# Shaping a minibinder against a CheX-like domain

The target was a chemotaxis phosphatase CheX-like domain-containing protein from Eubacteriales. Its binding site consisted mostly of helices, bordered by a short stretch of strand and several loops.

Target sequence: MQNWLDQWKNAPVITRDNIPAIWKGGRSLDTLSQSEVLEILDRVMKDITNRLDTIQRSNQTPTLGPNDSCTVCTTFEGGYRATLTLCVDTNFLIHLAQRSMQEENVNAEDLEDFAKEYFNVICGQVAAKLFQAAHISSRFQIPKFSTGCYTPEETSQELVLNYTSNRNEGAQLIHKIPSEEENISDHTTKE

The starting binder had 63 residues in three helices: MSSEEARNAIAQFLGQFGEVAIDPDELKFIIKSAMKIAKEYAEESESKSFKIFLKLLEILLEN

Predicted complex (target, then binder):
């Protein structure tokens, strides 16, 4: 009887060191469009979150104050280079944590732990779906948690997905692309 | 390896094997594998963070 470990050990392993060789002979290295990336982000966000509590897309920017919100953030590296930030109503995050932990009492340490693991899973599925859609290979950092709300920059480099719960609690998933591609066309500084 | 590093590594494992897994059945198999590994860590630790992480991984499989 084979187990999944034996099957897994025999599968090709993609590492940071062998990615160029794997991609060399096959597919185009084109990135997904911004709308396709947003679709993947939205699908992952809804698929994971709706297992815990109701969430839906919203056309309205939620009101997220510094005393009523939490932020969890990470940076993707590799073929997908972006910072993903989730800014969420604290009460909504507490409800998600309570359902995940199956506990009524969620202290501040528990809430931070939940937020980081929740975002770990979201980001892992984002990475997987980016590869499935376009063979984009990426990694992300350990999520960082803070209280308060991130204020999106007014640039074309930030794209925002707005959400609301059935209790009118808001969330924003903010996708920020670094401007390094624009810097490639600039002359470098002299020595 | 710290408990936080292990959970992050397992989450990244899911993303990295999404890079190898081309169809949904392979991805589901990889998620089940990640859950087995996380469960072994949870049995060695009474950390609430591993219990939270395991519940979130179960969500990926059950639906």
């Amino acid at each position: 009887m084979q187990n999944w470990l034996d099957q897994w050990k025999n599968a090709p392993v993609i590492t940071r060191d062998n990615i160029p060789a794997i991609w060399k002979g096959g597919r185009s290295l084109d990135t997904l469009s911004q709308s396709e990336v947003l679709e993947i982000l939205d699908r992952v966000m809804k698929d994971i979150t709706n297992r815990l509590d109701t969430i839906q897309r919203s056309n309205q920017t939620p009101t997220l104050g510094p005393n009523d919100s939490c932020t969890v953030c990470t940076t993707f590296e590799g073929g997908y280079r972006a910072t993903l930030t989730l800014c969420v109503d604290t009460n909504f995050l507490i409800h998600l944590a309570q359902r995940s932990m199956q506990e009524e009492n969620v202290n501040a340490e528990d809430l931070e732990d939940f937020a980081k693991e929740y975002f770990n899973v979201i980001c892992g599925q984002v990475a997987a779906k980016l590869f499935q859609a376009a063979h984009i290979s990426s990694r992300f950092q350990i999520p960082k948690f803070s209280t308060g709300c991130y204020t999106p920059e007014e640039t074309s480099q930030e794209l925002v997905l707005n959400y609301t719960s059935n209790r009118n609690e808001g969330a924003q998933l903010i996708h920020k692309i670094p401007s390094e591609e624009e810097n490639i066309s600039d002359h470098t500084t002299k020595e | 390896m710290s408990s936080e590093e292990a959970r992050n590594a397992i989450a990244q494992f899911l993303g990295q094997f999404g890079e190898v897994a081309i169809d949904p059945d392979e991805l589901k198999f990889i998620i089940k594998s990640a859950m087995k590994i996380a469960k072994e860590y949870a049995e060695e630790s009474e950390s609430k963070s591993f219990k939270i992480f395991l519940k979130l991984l179960e969500i990926l499989l059950e639906n």

All structures and effects described here came from computational prediction and assessment of the interface, and none was measured. Each mutant carried one edit and was compared with the parent sequence, meaning the best design up to that point.

## The first and third helices

Changing the binder's alanine 11 to lysine likely disfavored complex formation. Alanine had rested against the target's Asn120, whereas the mutant could not be placed reliably on the target. A long, charged side chain may not have fitted where a methyl group had.

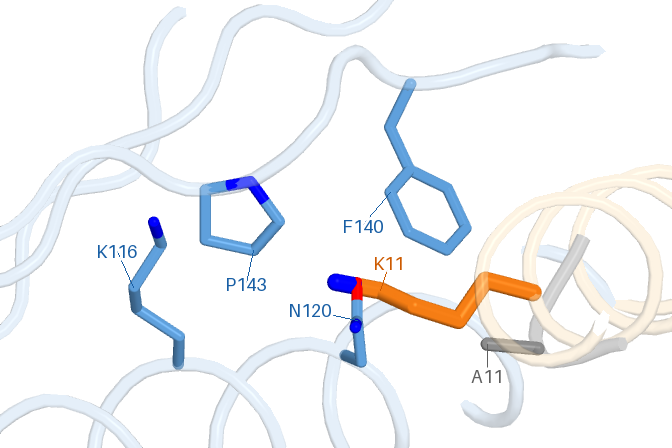
Alanine 11 to lysine, laid onto the parent's pose near target Lys116, Asn120, Phe140 and Pro143, with the old side chain gray, the new one orange and target residues blue. Only one of the repeated predictions is pictured each time, with dashes for its possible hydrogen bonds; some don't hold up in repeat predictions, and the text doesn't count them.

The binder was next modified by changing lysine 55 to arginine, in its third helix, and its predicted affinity held steady. Lysine had leaned on the target's Ser100, while arginine hydrogen-bonded to Gln102. The binder shifted, its Leu60 backbone gaining a hydrogen bond to target Arg51 and its Phe17 leaving target Trp8. These changes may have offset each other, and lysine stayed.

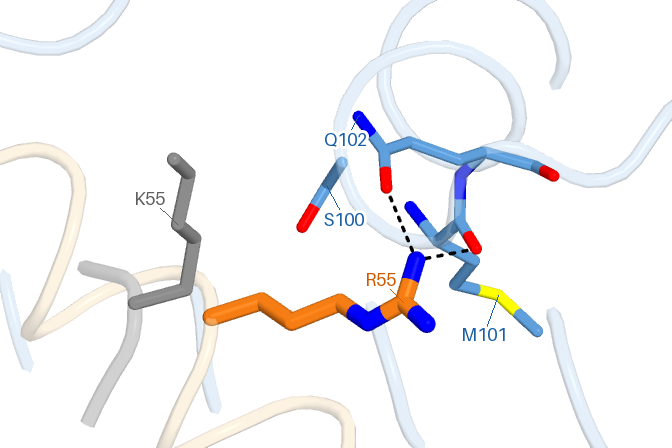
Lysine 55 to arginine, with target Ser100, Met101 and Gln102.

For asparagine 8 to aspartate, in the first helix, predicted binding was lower. Asparagine had hydrogen-bonded to the target's Asn120 and lain against Ile142, but the mutant had no dependable placement. Aspartate is similar in size, so the likely cause was its negative charge or the loss of the amide's hydrogen-bond donor.

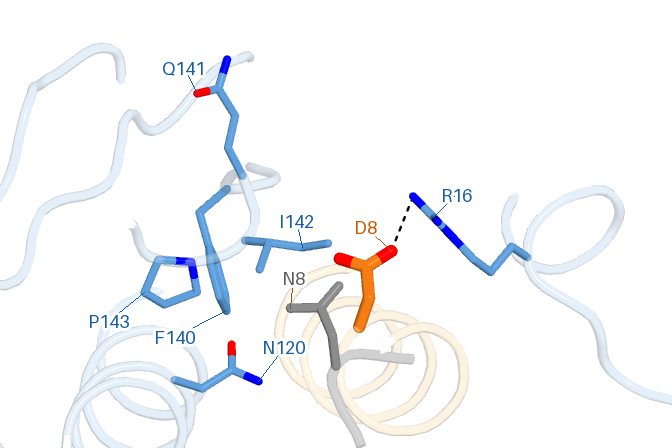
Asparagine 8 to aspartate, with target Asn120, Phe140, Gln141 and Ile142.

## The margins of the interface

The predicted affinity conferred by leucine 14 to methionine roughly equaled that of the parent sequence. Neither side chain made consistent contact with the target from this first-helix position, so one hydrophobic residue apparently served as well as the other. Leucine was retained.

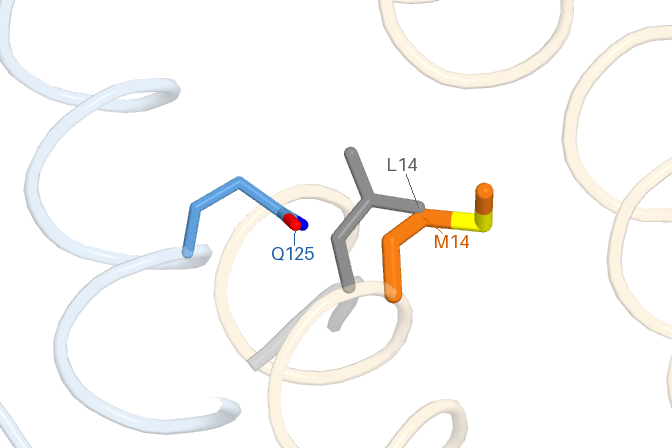
Leucine 14 to methionine, with target Gln125.

With serine 33 to alanine, in the second helix, predicted binding held steady. Serine had touched the target's Trp4, and alanine had no lasting partner, suggesting that the contact had contributed little. The starting design remained the parent sequence.

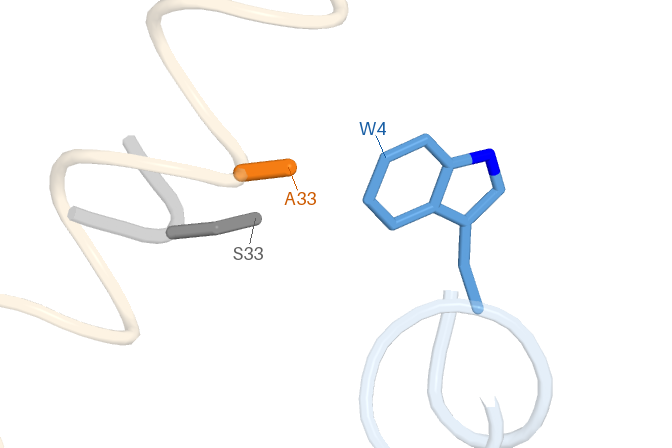
Serine 33 to alanine, with target Trp4.

## Along the first helix

Changing glutamine 12 to asparagine likely favored complex formation by a large margin. Glutamine had lain against the target's Phe140 and hydrogen-bonded to its backbone. Asparagine kept both interactions and added contact with Arg139. The binder's Asn8 also gained a hydrogen bond to the backbone of target Gln141, and its Ala11 reached Phe140, although its Phe17 lost touch with Trp8.

Asparagine offers the same amide on a chain one carbon shorter, which probably let the helix settle closer to the target's strand. This mutant became the parent sequence.

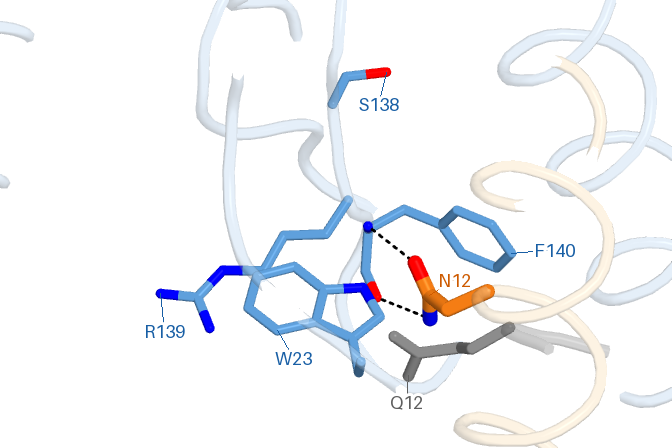
Glutamine 12 to asparagine, with target Arg139 and Phe140.

The binder was then modified by changing glutamate 19 to glycine, and its predicted affinity rose. In the parent sequence, glutamate had contacted the target's Phe131 and hydrogen-bonded to Ser137. Glycine only grazed Ala128, Phe131 and Gln132, and the binder repositioned itself. Removing the side chain may have allowed a better overall fit, worth more than the lost bond. The edit was carried forward.

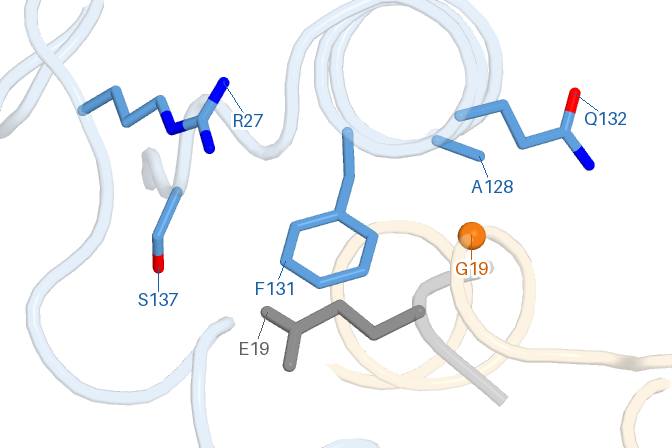
Glutamate 19 to glycine, with target Ala128, Phe131, Gln132 and Ser137.

For arginine 7 to leucine, predicted binding was higher. Arginine had both lain along the target's Glu117 and formed a salt bridge with it, and leucine kept only the close contact. The binder's Ser49 exchanged its hydrogen bond to target Asp113 for contact with Glu117, while its Leu56 left Phe114.

These contacts did not clearly explain the gain. Exposed salt bridges often contribute little, and leucine may have covered the glutamate's carbon atoms at a smaller cost in flexibility. Leu7 joined Asn12 and Gly19 in the parent sequence.

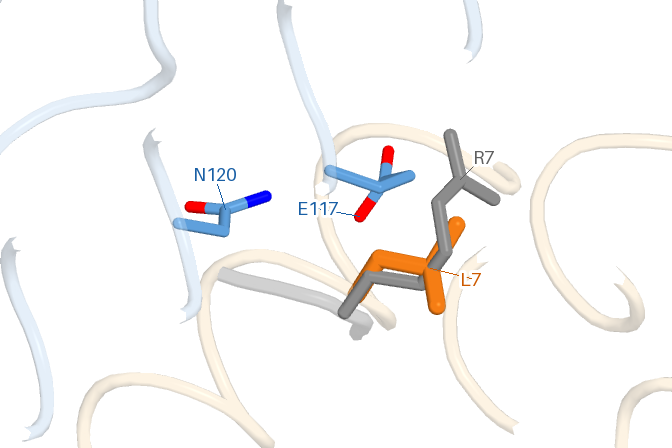
Arginine 7 to leucine, with target Glu117 and Asn120.

The predicted affinity conferred by glycine 18 to leucine trailed far behind that of the parent sequence. The backbone hydrogen bond to the target's Gln132 survived, and the binder even gained contacts, from Glu5 to target Ile142 and from Ala34 and Ile37 to target Trp8. The contacts therefore did not account for the loss. Leucine may have crowded the site or strained a backbone shape suited to glycine, which was retained.

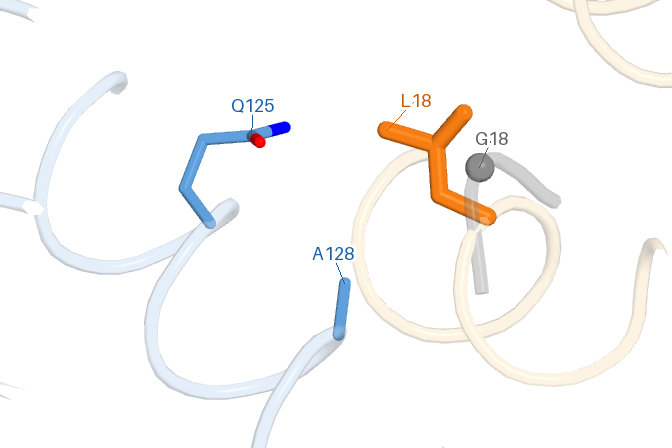
Glycine 18 to leucine, with target Gln125 and Ala128.

With glycine 19 to alanine, predicted binding weakened. Alanine pressed against the target's Ala128 and Phe131, which glycine had only brushed, so more contact was no advantage. Glycine had now outperformed both glutamate and alanine here, suggesting a need for either close approach or backbone freedom, and it stayed.

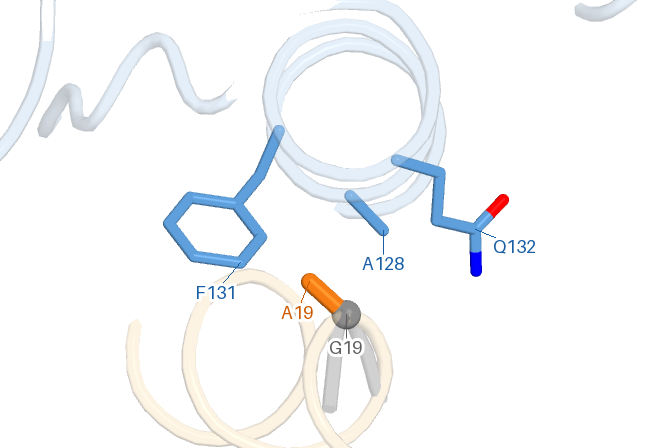
Glycine 19 to alanine, with target Ala128, Phe131 and Gln132.

## Near the target's amino terminus

Changing glutamate 40 to glutamine, in the second helix, likely left complex formation unaffected. Glutamate had no regular partner on the target, while glutamine reached Met1, and the binder's Gln16 picked up contact with target Ile14. Chain ends tend to be mobile, which may explain why touching Met1 brought no benefit. The edit was not kept.

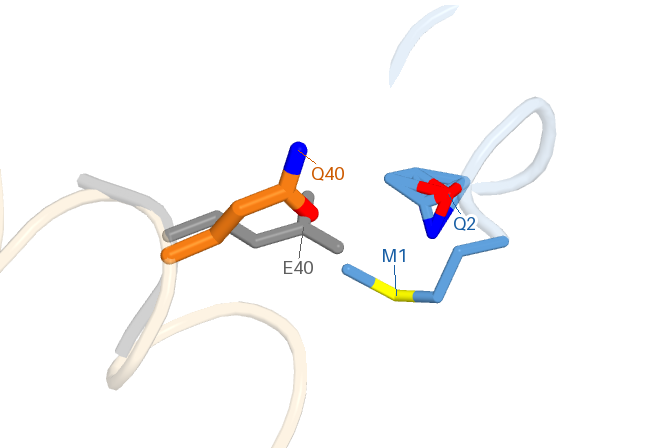
Glutamate 40 to glutamine, with target Met1 and Gln2.

## Facing the target's Asn120 and Ser100

When the binder was modified by changing alanine 11 to methionine, its predicted affinity fell sharply. Alanine had nestled against the target's Asn120 and Phe140, and methionine extended further, to Val121 and Gly124. The backbone of binder Leu7 gained a hydrogen bond to Asn120, but binder Phe53 lost contact with target Glu117.

Methionine is uncharged, so its result, together with that of lysine, pointed to size as the probable difficulty. A long side chain may have disturbed how the helices lay against the target. Alanine remained.

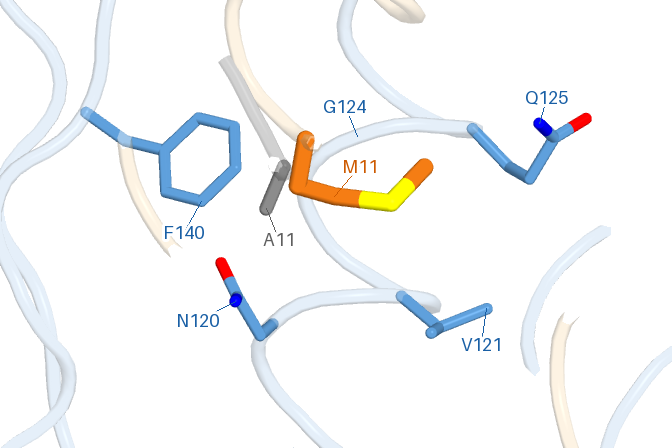
Alanine 11 to methionine, with target Asn120, Val121, Gly124 and Phe140.

For lysine 55 to arginine, now made in the updated parent sequence, predicted binding was steady. Lysine had only skimmed the target's Ser100 and Gln102, whereas arginine hydrogen-bonded to the Ser100 backbone. As before, the extra bond brought no clear gain, perhaps because water could satisfy the same groups. Lysine was kept.

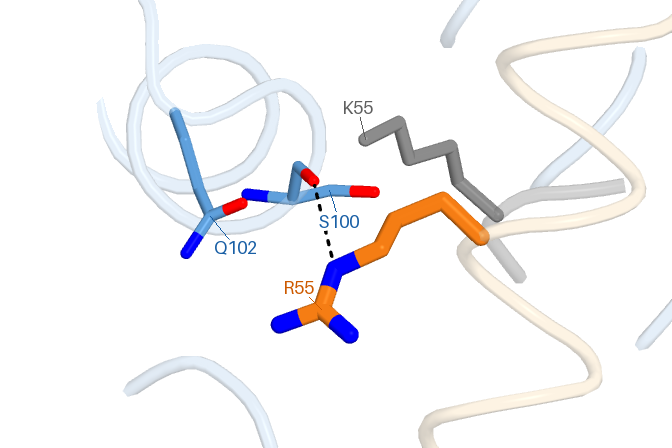
Lysine 55 to arginine, with target Ser100 and Gln102.

## Charged neighbors of the first helix

The predicted affinity conferred by glutamine 16 to glutamate about matched that of the parent sequence. Glutamine had lightly touched the target's Trp8, Ser137 and Arg139. Glutamate formed a salt bridge with Arg139, and the binder's Ala9 met target Leu5. The cost of stripping water from the charges may have canceled their attraction, and the edit was not adopted.

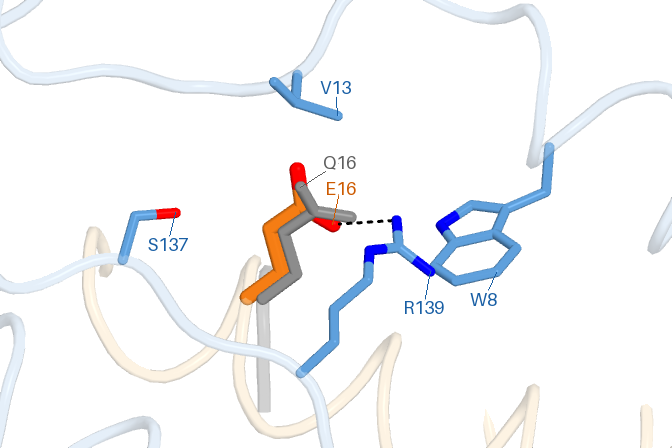
Glutamine 16 to glutamate, with target Trp8, Ser137 and Arg139.

With glutamate 4 to aspartate, predicted binding held steady. Both acids formed a salt bridge with the target's Lys116 and rested on Ile142. Aspartate also came near the like-charged Glu117, while the binder's Glu5 gained contact with Ile142. Either length seemed adequate for reaching the lysine, and glutamate stayed.

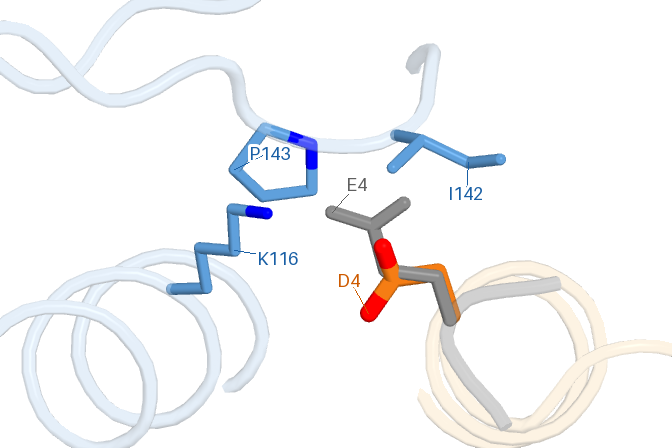
Glutamate 4 to aspartate, with target Lys116, Ile142 and Pro143.

## What this target wants from a binder

The best design combined glutamine 12 to asparagine, glutamate 19 to glycine and arginine 7 to leucine. Its interface was modelled with confidence, and its predicted binding was far better than that of the starting design.

Final sequence: MSSEEALNAIANFLGQFGGVAIDPDELKFIIKSAMKIAKEYAEESESKSFKIFLKLLEILLEN

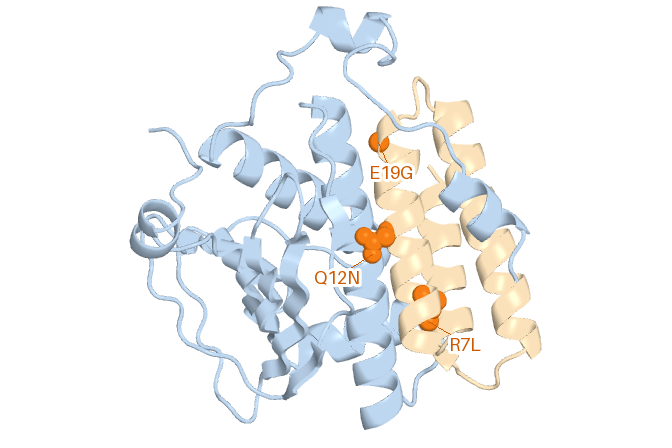
The final complex, with the target pale blue, the binder pale orange and the side chains that differ from the start shown as orange spheres.

The predictions favored a close-fitting first helix. That meant short, neutral amides at binder positions 8 and 12, hydrogen-bonding to the target's Asn120 and the backbone of Phe140 and Gln141, with a small alanine between them at 11. They also favored leucine over arginine at 7, against target Glu117, and glycines at 18 and 19, near target Phe131 and Gln132. Either acid served at position 4, opposite target Lys116.

In the final model, the binder's hydrophobic Ile52, Phe53, Leu56, Ile59 and Leu60 covered the target's helical surface around Leu52, Phe114, Tyr118 and Val121, and binder Lys48 paired with target Asp110. Binder Phe13, Phe17, Ile37 and Tyr41 met the patch formed by target Trp4, Leu5 and Trp8. None of these positions was edited, so their individual contributions remained untested.

The predictions argued against long side chains at binder position 11, aspartate at 8, leucine at 18 and even a methyl group at 19. New peripheral contacts from positions 16, 40 and 55 made little difference. Overall, they favored compact side chains where the first helix met the target over larger ones that reached more of it.